# A nanobody interface on a DUF951 protein

An aspartate in a target loop lies at the centre of this site, offering the binder both a charged side chain and a backbone open to hydrogen bonding. The target is a DUF951 domain-containing protein from Actinomycetota, and the binder is a nanobody. All structures and outcomes here are computed predictions rather than measurements.

Target sequence: MIRIVPIKVGDQVKLKKPHPCGANDWRVIKLGMDIGLQCQKCGRQVRLLRRDFDRRFRGHLDGLDRNGDSLDGNLEGEV

Starting nanobody: EVQLVESGGGVVQPGGSLRLSCVASRITLADDTVAWYRQTPGNQRDWLATIFTGGRTRYADSVKGRFTVSRDNAKNTVYLQMNSLRPEDTALYYCRDTNKDYWGQGTLVTVSS

The predicted pose of the binder on its target:
Amino acid sequence: MIRIVPIKVGDQVKLKKPHPCGANDWRVIKLGMDIGLQCQKCGRQVRLLRRDFDRRFRGHLDGLDRNGDSLDGNLEGEV
Amino acid sequence: EVQLVESGGGVVQPGGSLRLSCVASRITLADDTVAWYRQTPGNQRDWLATIFTGGRTRYADSVKGRFTVSRDNAKNTVYLQMNSLRPEDTALYYCRDTNKDYWGQGTLVTVSS
Repeated sequence: MIRIVPIKVGDQVKLKKPHPCGANDWRVIKLGMDIGLQCQKCGRQVRLLRRDFDRRFRGHLDGLDRNGDSLDGNLEGEV
Repeated sequence: EVQLVESGGGVVQPGGSLRLSCVASRITLADDTVAWYRQTPGNQRDWLATIFTGGRTRYADSVKGRFTVSRDNAKNTVYLQMNSLRPEDTALYYCRDTNKDYWGQGTLVTVSS
């Protein structure tokens, strides 16, 4: 089952793998066909296809409980 | 083993101040987001404040203006400065590394007249 993770511009999230700089804190800077993310340690920007983002998403960092931090049907072990 | 250890709790009067510390061992907090929570018996843990990797902070409305989260990466420590304490702030206070989902054991704060 594919689920769209509810995110908005300005959210800070962790992904399955950290950025090569060592940090795992990504700010959502653009929503659309691709998801734009910026590493909050080094400032580098990346784009992921929405399905790739949803697969790699591992939670919001702010500490608030949210629906969508854990995706139903999205199996662990995907990149 | 990885440990987060909270300290600085105690008994204070209403209007008083405390500074809590969260010290990590076997992990480095500098690249991680750290959050503070509190819990009273029989209730869910309440989120209070977060300090992100880049130093940006966020606060729950109930503590905004009274609590300040900060970090000292040289000491591998995150702090929660609590001012203008009220009896309803009485709780067990926890820190959490939200990147790695490690929790501390908690430090008790009692605000009592």

Numbering is sequential along each chain and follows no antibody scheme. The central aspartate, target Asp62, meets Trp47 from the binder's framework and Thr50, Phe52 and Arg58 from its second binding loop, CDR2. The binder's CDR1 reaches target Lys41, Asp25 and Leu61, while CDR3 engages target Lys14, Asn24 and Leu61. Each nanobody mutant is made from, and compared with, the best design so far, called the baseline.

## Polar contacts across the three loops

Under D31N+R96S, predicted affinity falls sharply. In the baseline, binder Asp31 forms a salt bridge with target Lys41, and binder Arg96 only grazes target Gly63. Neutral asparagine cannot keep that bridge, but the mutant has no reliable pose, and either mutation could be responsible.

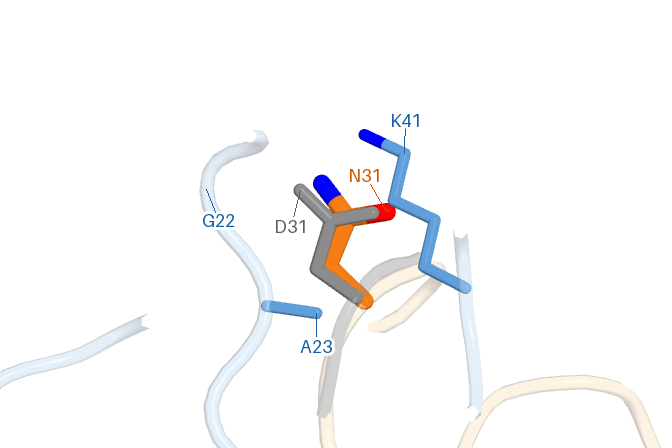
D31N is overlaid on the baseline pose, with the old side chain gray, the new one orange, and target Gly22, Ala23 and Lys41 blue. These views use one predicted model apiece and draw its polar contacts as dashes; some don't hold up in repeat predictions, and the text doesn't count them.

Against the baseline, T50N+T53Y is predicted to roughly tie on binding and is not kept. Binder Asn50 still rests against target Asp62 but loses the hydrogen bond to its backbone. Binder Tyr53 exchanges hydrogen bonds to target Asp25 for packing against Gln40 and Lys41, while binder Thr33 and Tyr37 also lose hydrogen bonds. The new packing may offset these losses.

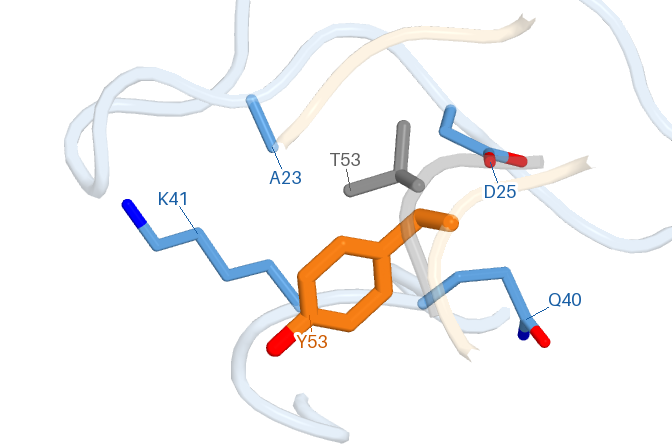
T53Y is shown with target Ala23, Asp25, Gln40 and Lys41.

If R96Y+N99Y is made, binding is expected to be far poorer. Binder Arg96 has little direct contact to lose, whereas Asn99 hydrogen-bonds to the backbone of target Asn24 and, through its own backbone, to target Lys14. Aromatic rings may disrupt this arrangement, although the mutant cannot be placed with confidence.

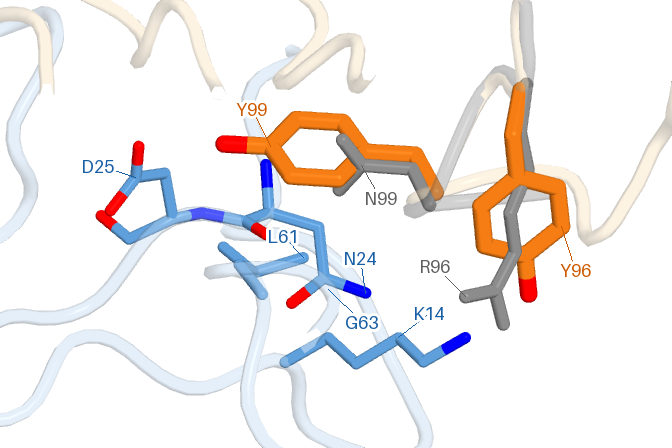
R96Y+N99Y is overlaid on the baseline pose near target Lys14, Asn24, Leu61 and Gly63.

## Around target Leu61 and Asp25

Under R58K+T98N, modelled affinity rises, and this mutant becomes the baseline. Binder Lys58, like the arginine, forms a salt bridge with target Asp62 while lying near the positive charge of target Arg66. Binder Asn98 retains threonine's hydrogen bonds to target Lys14 and Leu61 and adds packing against Leu61, while binder Arg56 stops leaning on target Arg27. A closer fit at Leu61 may help, but neither mutation is tested alone.

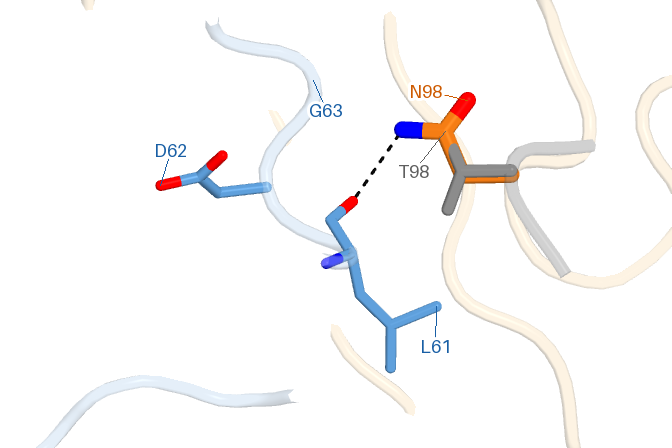
T98N is shown with target Leu61, Asp62 and Gly63.

Against this new baseline, T33Q+N98R is predicted to lose heavily on binding. Binder Thr33 and Asn98 both contact target Leu61 beforehand, and Thr33 also hydrogen-bonds to target Asp25. Longer side chains may crowd this region, but no dependable pose confirms it.

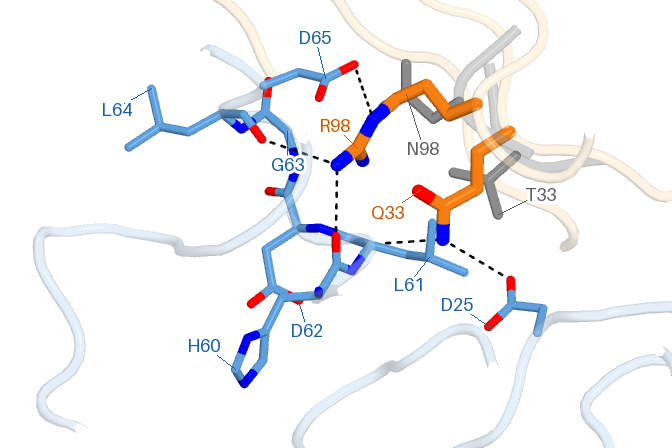
T33Q+N98R is shown with target Asp25 and the stretch from His60 to Asp65.

If T53M+D101E is made, binding is expected to be better, and both mutations are carried forward. Binder Met53 gives up threonine's hydrogen bonds to target Asp25 but extends its packing from Asp25 and Gln40 to Lys41. Binder Glu101, one carbon longer than aspartate, keeps the salt bridge with target Lys14 and now also lies against it. Elsewhere, binder Asn99 gains contact with target Leu61, and binder Thr33 loses its bond to Asp25. Together, the longer side chains appear to gain more through packing than they cost in hydrogen bonds.

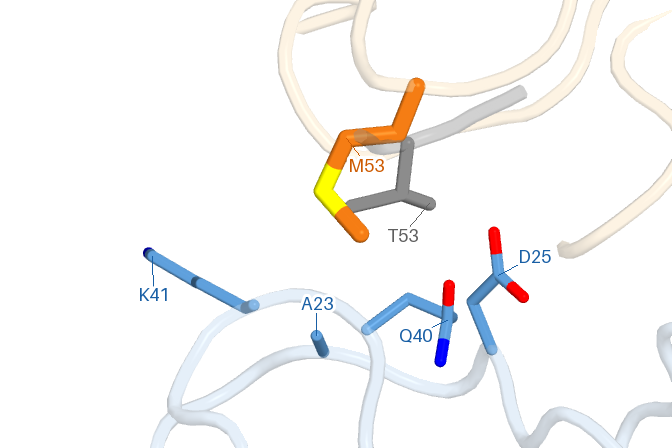
T53M is shown with target Ala23, Asp25, Gln40 and Lys41.

## CDR3 and the Asp62 loop

Under A35V+N99D, computed affinity drops steeply, and no trustworthy pose emerges. Binder Ala35 scarcely reaches target Asp62 in the baseline, whereas binder Asn99 contacts target Lys14, Asn24 and Leu61. Aspartate resembles asparagine in shape but lacks its side-chain hydrogen-bond donor and brings a negative charge near target Asp25, which may contribute.

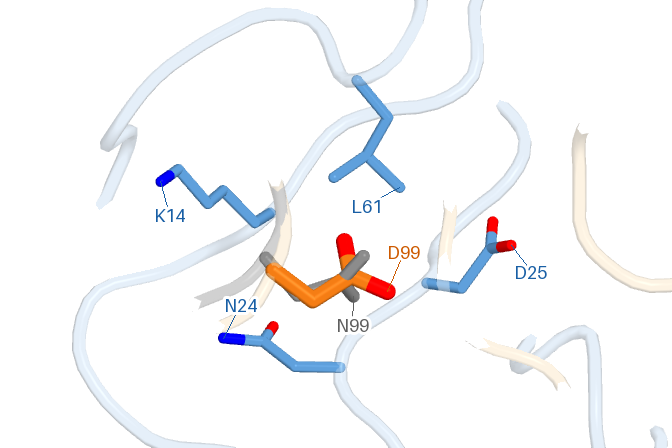
N99D is overlaid on the baseline pose near target Lys14, Asn24, Asp25 and Leu61.

Against the baseline, D31Y+T50K loses by a wide margin in predicted binding. Tyrosine removes the charge that pairs with target Lys41, and lysine replaces a compact threonine bonded to the backbone of target Asp62. A positive charge might seem to suit that aspartate, yet lysine may be too long here. The mutant's uncertain placement leaves the cause open.

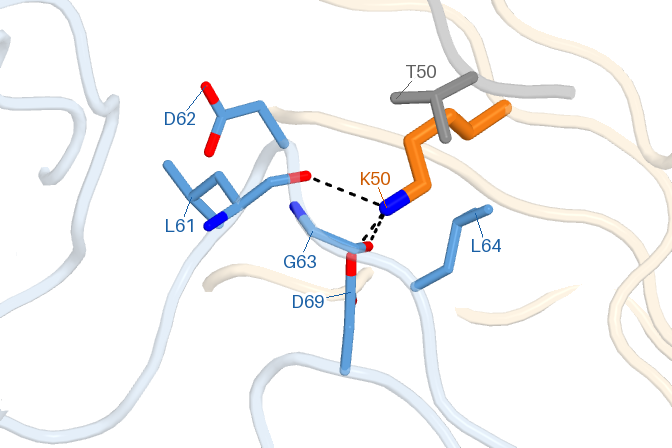
T50K is shown with target Leu61, Asp62, Gly63, Leu64 and Asp69.

If N98Y+N99F is made, modelled binding is much weaker. The two binder asparagines tie CDR3 to target Lys14 and to the backbones of Leu61 and Asn24. No convincing pose survives their replacement, perhaps because adjacent rings keep the loop from approaching closely.

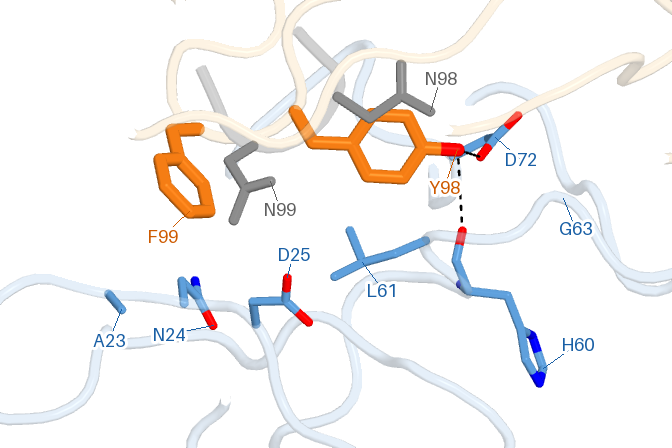
N98Y+N99F is shown with target residues including Asn24, Asp25, His60 and Leu61.

Under A35M+N99H, predicted affinity declines markedly. Methionine adds bulk where binder Ala35 just brushes target Asp62. Histidine can form hydrogen bonds, but its ring may not reproduce the bond from binder Asn99 to target Asn24. The modelled complex is too uncertain to separate these possibilities.

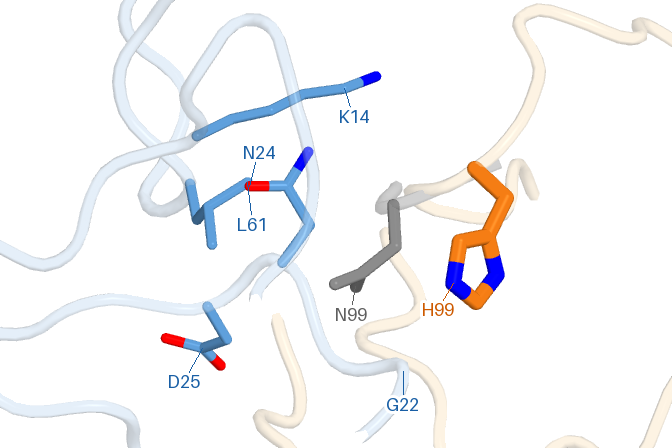
N99H is shown with target Lys14, Gly22, Asn24, Asp25 and Leu61.

Against the baseline, T50N+F52Y is predicted to lose badly on binding. Binder Tyr52 gains a hydrogen bond to target Asp62 but loses phenylalanine's contact with Leu61, and binder Asn50 bonds to the Asp62 backbone without threonine's packing. The pose shifts, breaking the hydrogen bonds from binder Trp47 to target Asp62 and from binder Asn98 to target Lys14. Because T50N also appears in an earlier tie, suspicion falls on the tyrosine hydroxyl, though the differing backgrounds prevent a firm assignment.

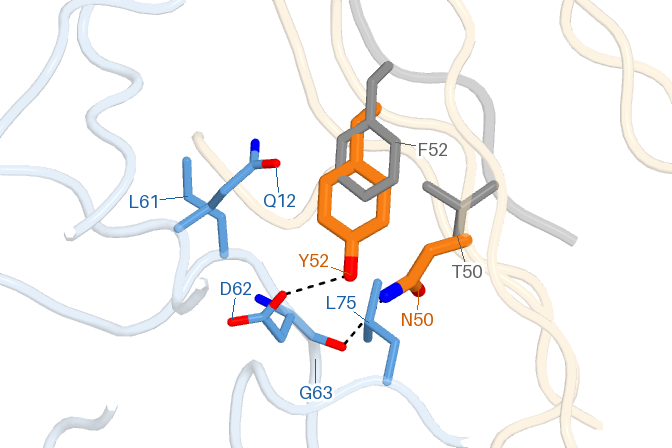
T50N+F52Y is shown with target Gln12, Leu61, Asp62, Gly63 and Leu75.

If T33D+N99Y is made, binding is expected to be much poorer. Binder Thr33, which rests on target Leu61, becomes an acid close to target Asp25, and binder Asn99 loses the amide suited to the backbone of target Asn24. Repulsion and crowding are both plausible, but there is no secure pose to inspect.

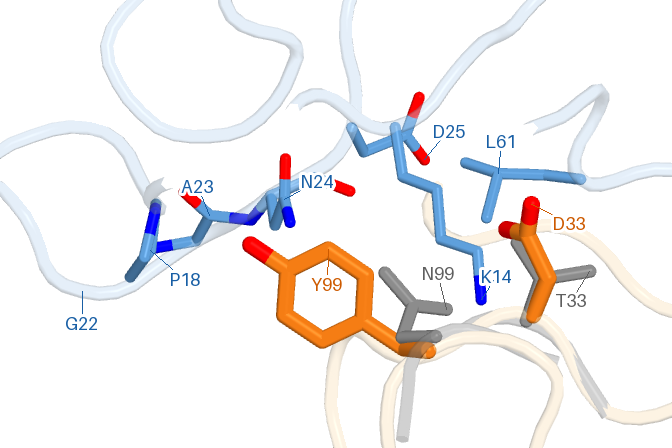
T33D+N99Y is overlaid on the baseline pose near target Lys14, Asn24, Asp25 and Leu61.

Under F52W+N99F, computed affinity falls a long way, and the binding geometry is unresolved. Binder Phe52 fits against target Gln12, Leu61 and Asp62 in the baseline, where tryptophan may be too large. Phenylalanine at binder position 99 offers no side-chain hydrogen bond and could equally account for the loss.

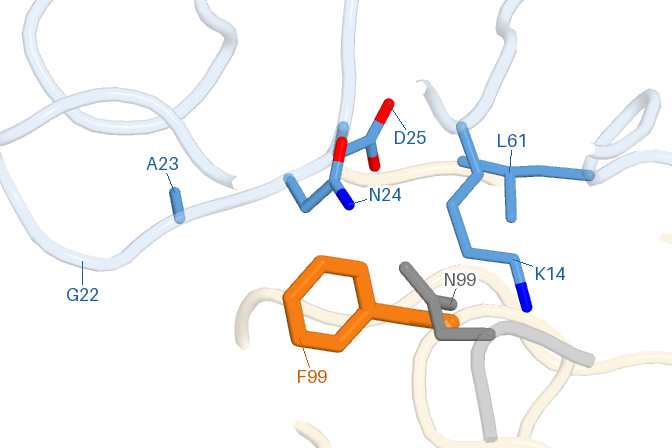
N99F is shown with target residues including Lys14, Asn24, Asp25 and Leu61.

## The charged contacts of CDR1 and CDR2

Against the baseline, D31E+R56G is expected to bind about equally well and is not retained. Binder Glu31 preserves both the salt bridge and the packing with target Lys41. Binder Gly56 loses arginine's hydrogen bond to target Gln12, suggesting that this bond is dispensable, at least alongside Glu31.

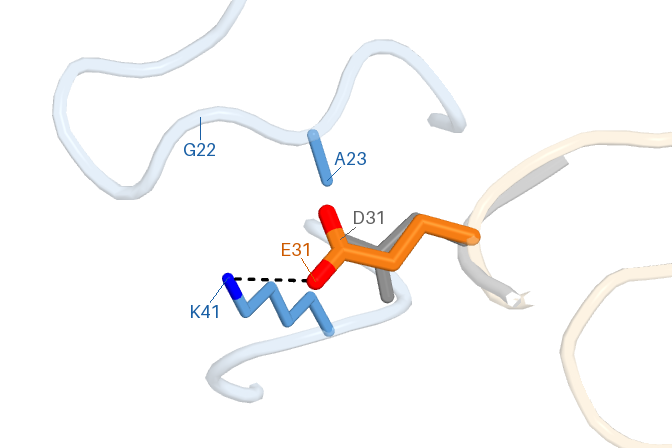
D31E is shown with target Gly22, Ala23 and Lys41.

If M53D+K58R is made, predicted binding is far weaker, with no well-defined pose. Arginine at binder position 58 pairs with target Asp62 in the starting design, just as lysine does in the baseline. The likelier problem is therefore binder Asp53, which replaces methionine's packing with a negative charge beside target Asp25.

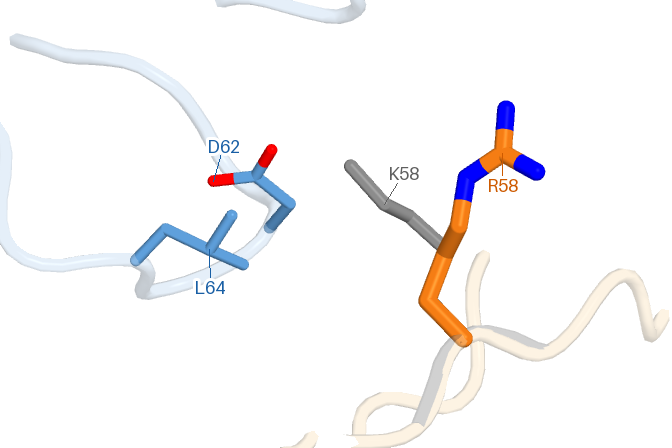
K58R is overlaid on the baseline pose near target Asp62 and Leu64.

Under M53S+K58I, modelled affinity hardly moves, and the baseline stands. Binder Ile58 forfeits the salt bridge with target Asp62, while binder Ser53 trades packing for hydrogen bonds to target Asp25 and the Lys41 backbone. As the pose shifts, binder Thr33 regains its bond to Asp25, but binder Phe52 leaves target Leu61 and binder Asn98 loses its bond to target Lys14. The gains and losses seem to cancel.

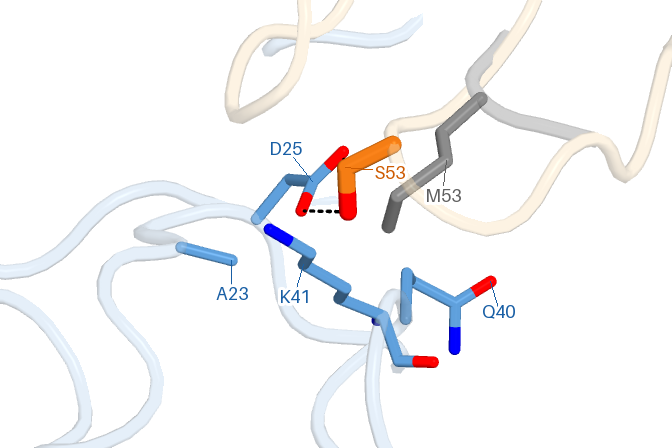
M53S is shown with target Ala23, Asp25, Gln40 and Lys41.

## The CDR3 asparagines beside target Lys14

Against the baseline, N98I+N99D suffers a large predicted loss in binding. Neither new side chain can donate a hydrogen bond, so the binder's links to the backbones of target Leu61 and Asn24 are plausibly lost. Without a reliable pose, this remains an inference.

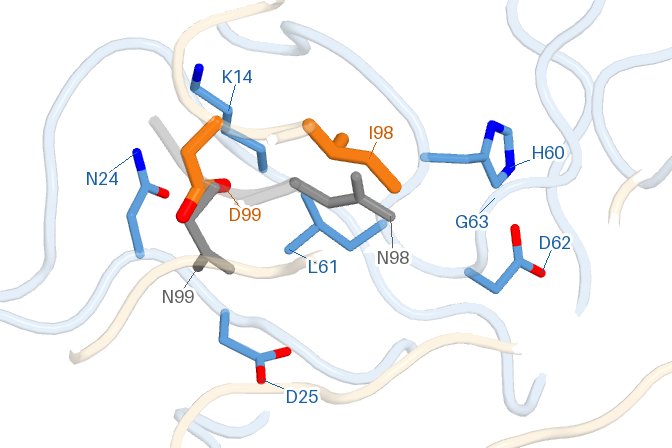
N98I+N99D is shown with target residues including Lys14, Asn24, Asp25 and Leu61.

## The interface as a whole

The best design carries T53M+R58K+T98N+D101E. It is predicted to bind far better than the starting nanobody, and its interface is modelled with moderate confidence.

Final nanobody: EVQLVESGGGVVQPGGSLRLSCVASRITLADDTVAWYRQTPGNQRDWLATIFMGGRTKYADSVKGRFTVSRDNAKNTVYLQMNSLRPEDTALYYCRDNNKEYWGQGTLVTVSS

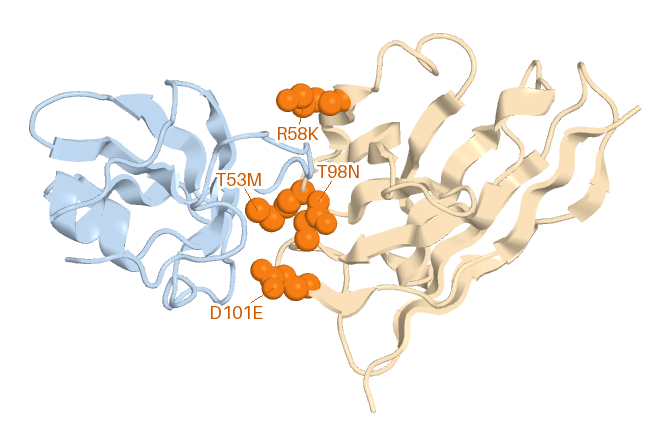
The final complex is shown with the target pale blue, the binder pale orange, and side chains that differ from the start as orange spheres.

The predictions favor a binder that holds the target loop from Leu61 to Leu64 with Tyr37, Trp47, Thr50 and Phe52, supported by a compact Thr33. In CDR3 they favor small amides at positions 98 and 99, which bond to the target backbone. Every mutant that replaces Asn99 is predicted to bind far worse, although each also carries a second mutation.

Around this core, the models favor acids at binder positions 31 and 101, facing target Lys41 and Lys14. Binder position 53 accommodates either packing, as with methionine, or a small hydroxyl side chain that bonds to target Asp25. Binder Lys58 pairs with target Asp62, though both it and binder Arg56 are replaced in mutants that tie. The predictions argue against acids at binder positions 33, 53 and 99 near target Asp25, against bulky residues at 98 and 99, and against enlarging the binder's Ala35 or Phe52 beside the central aspartate.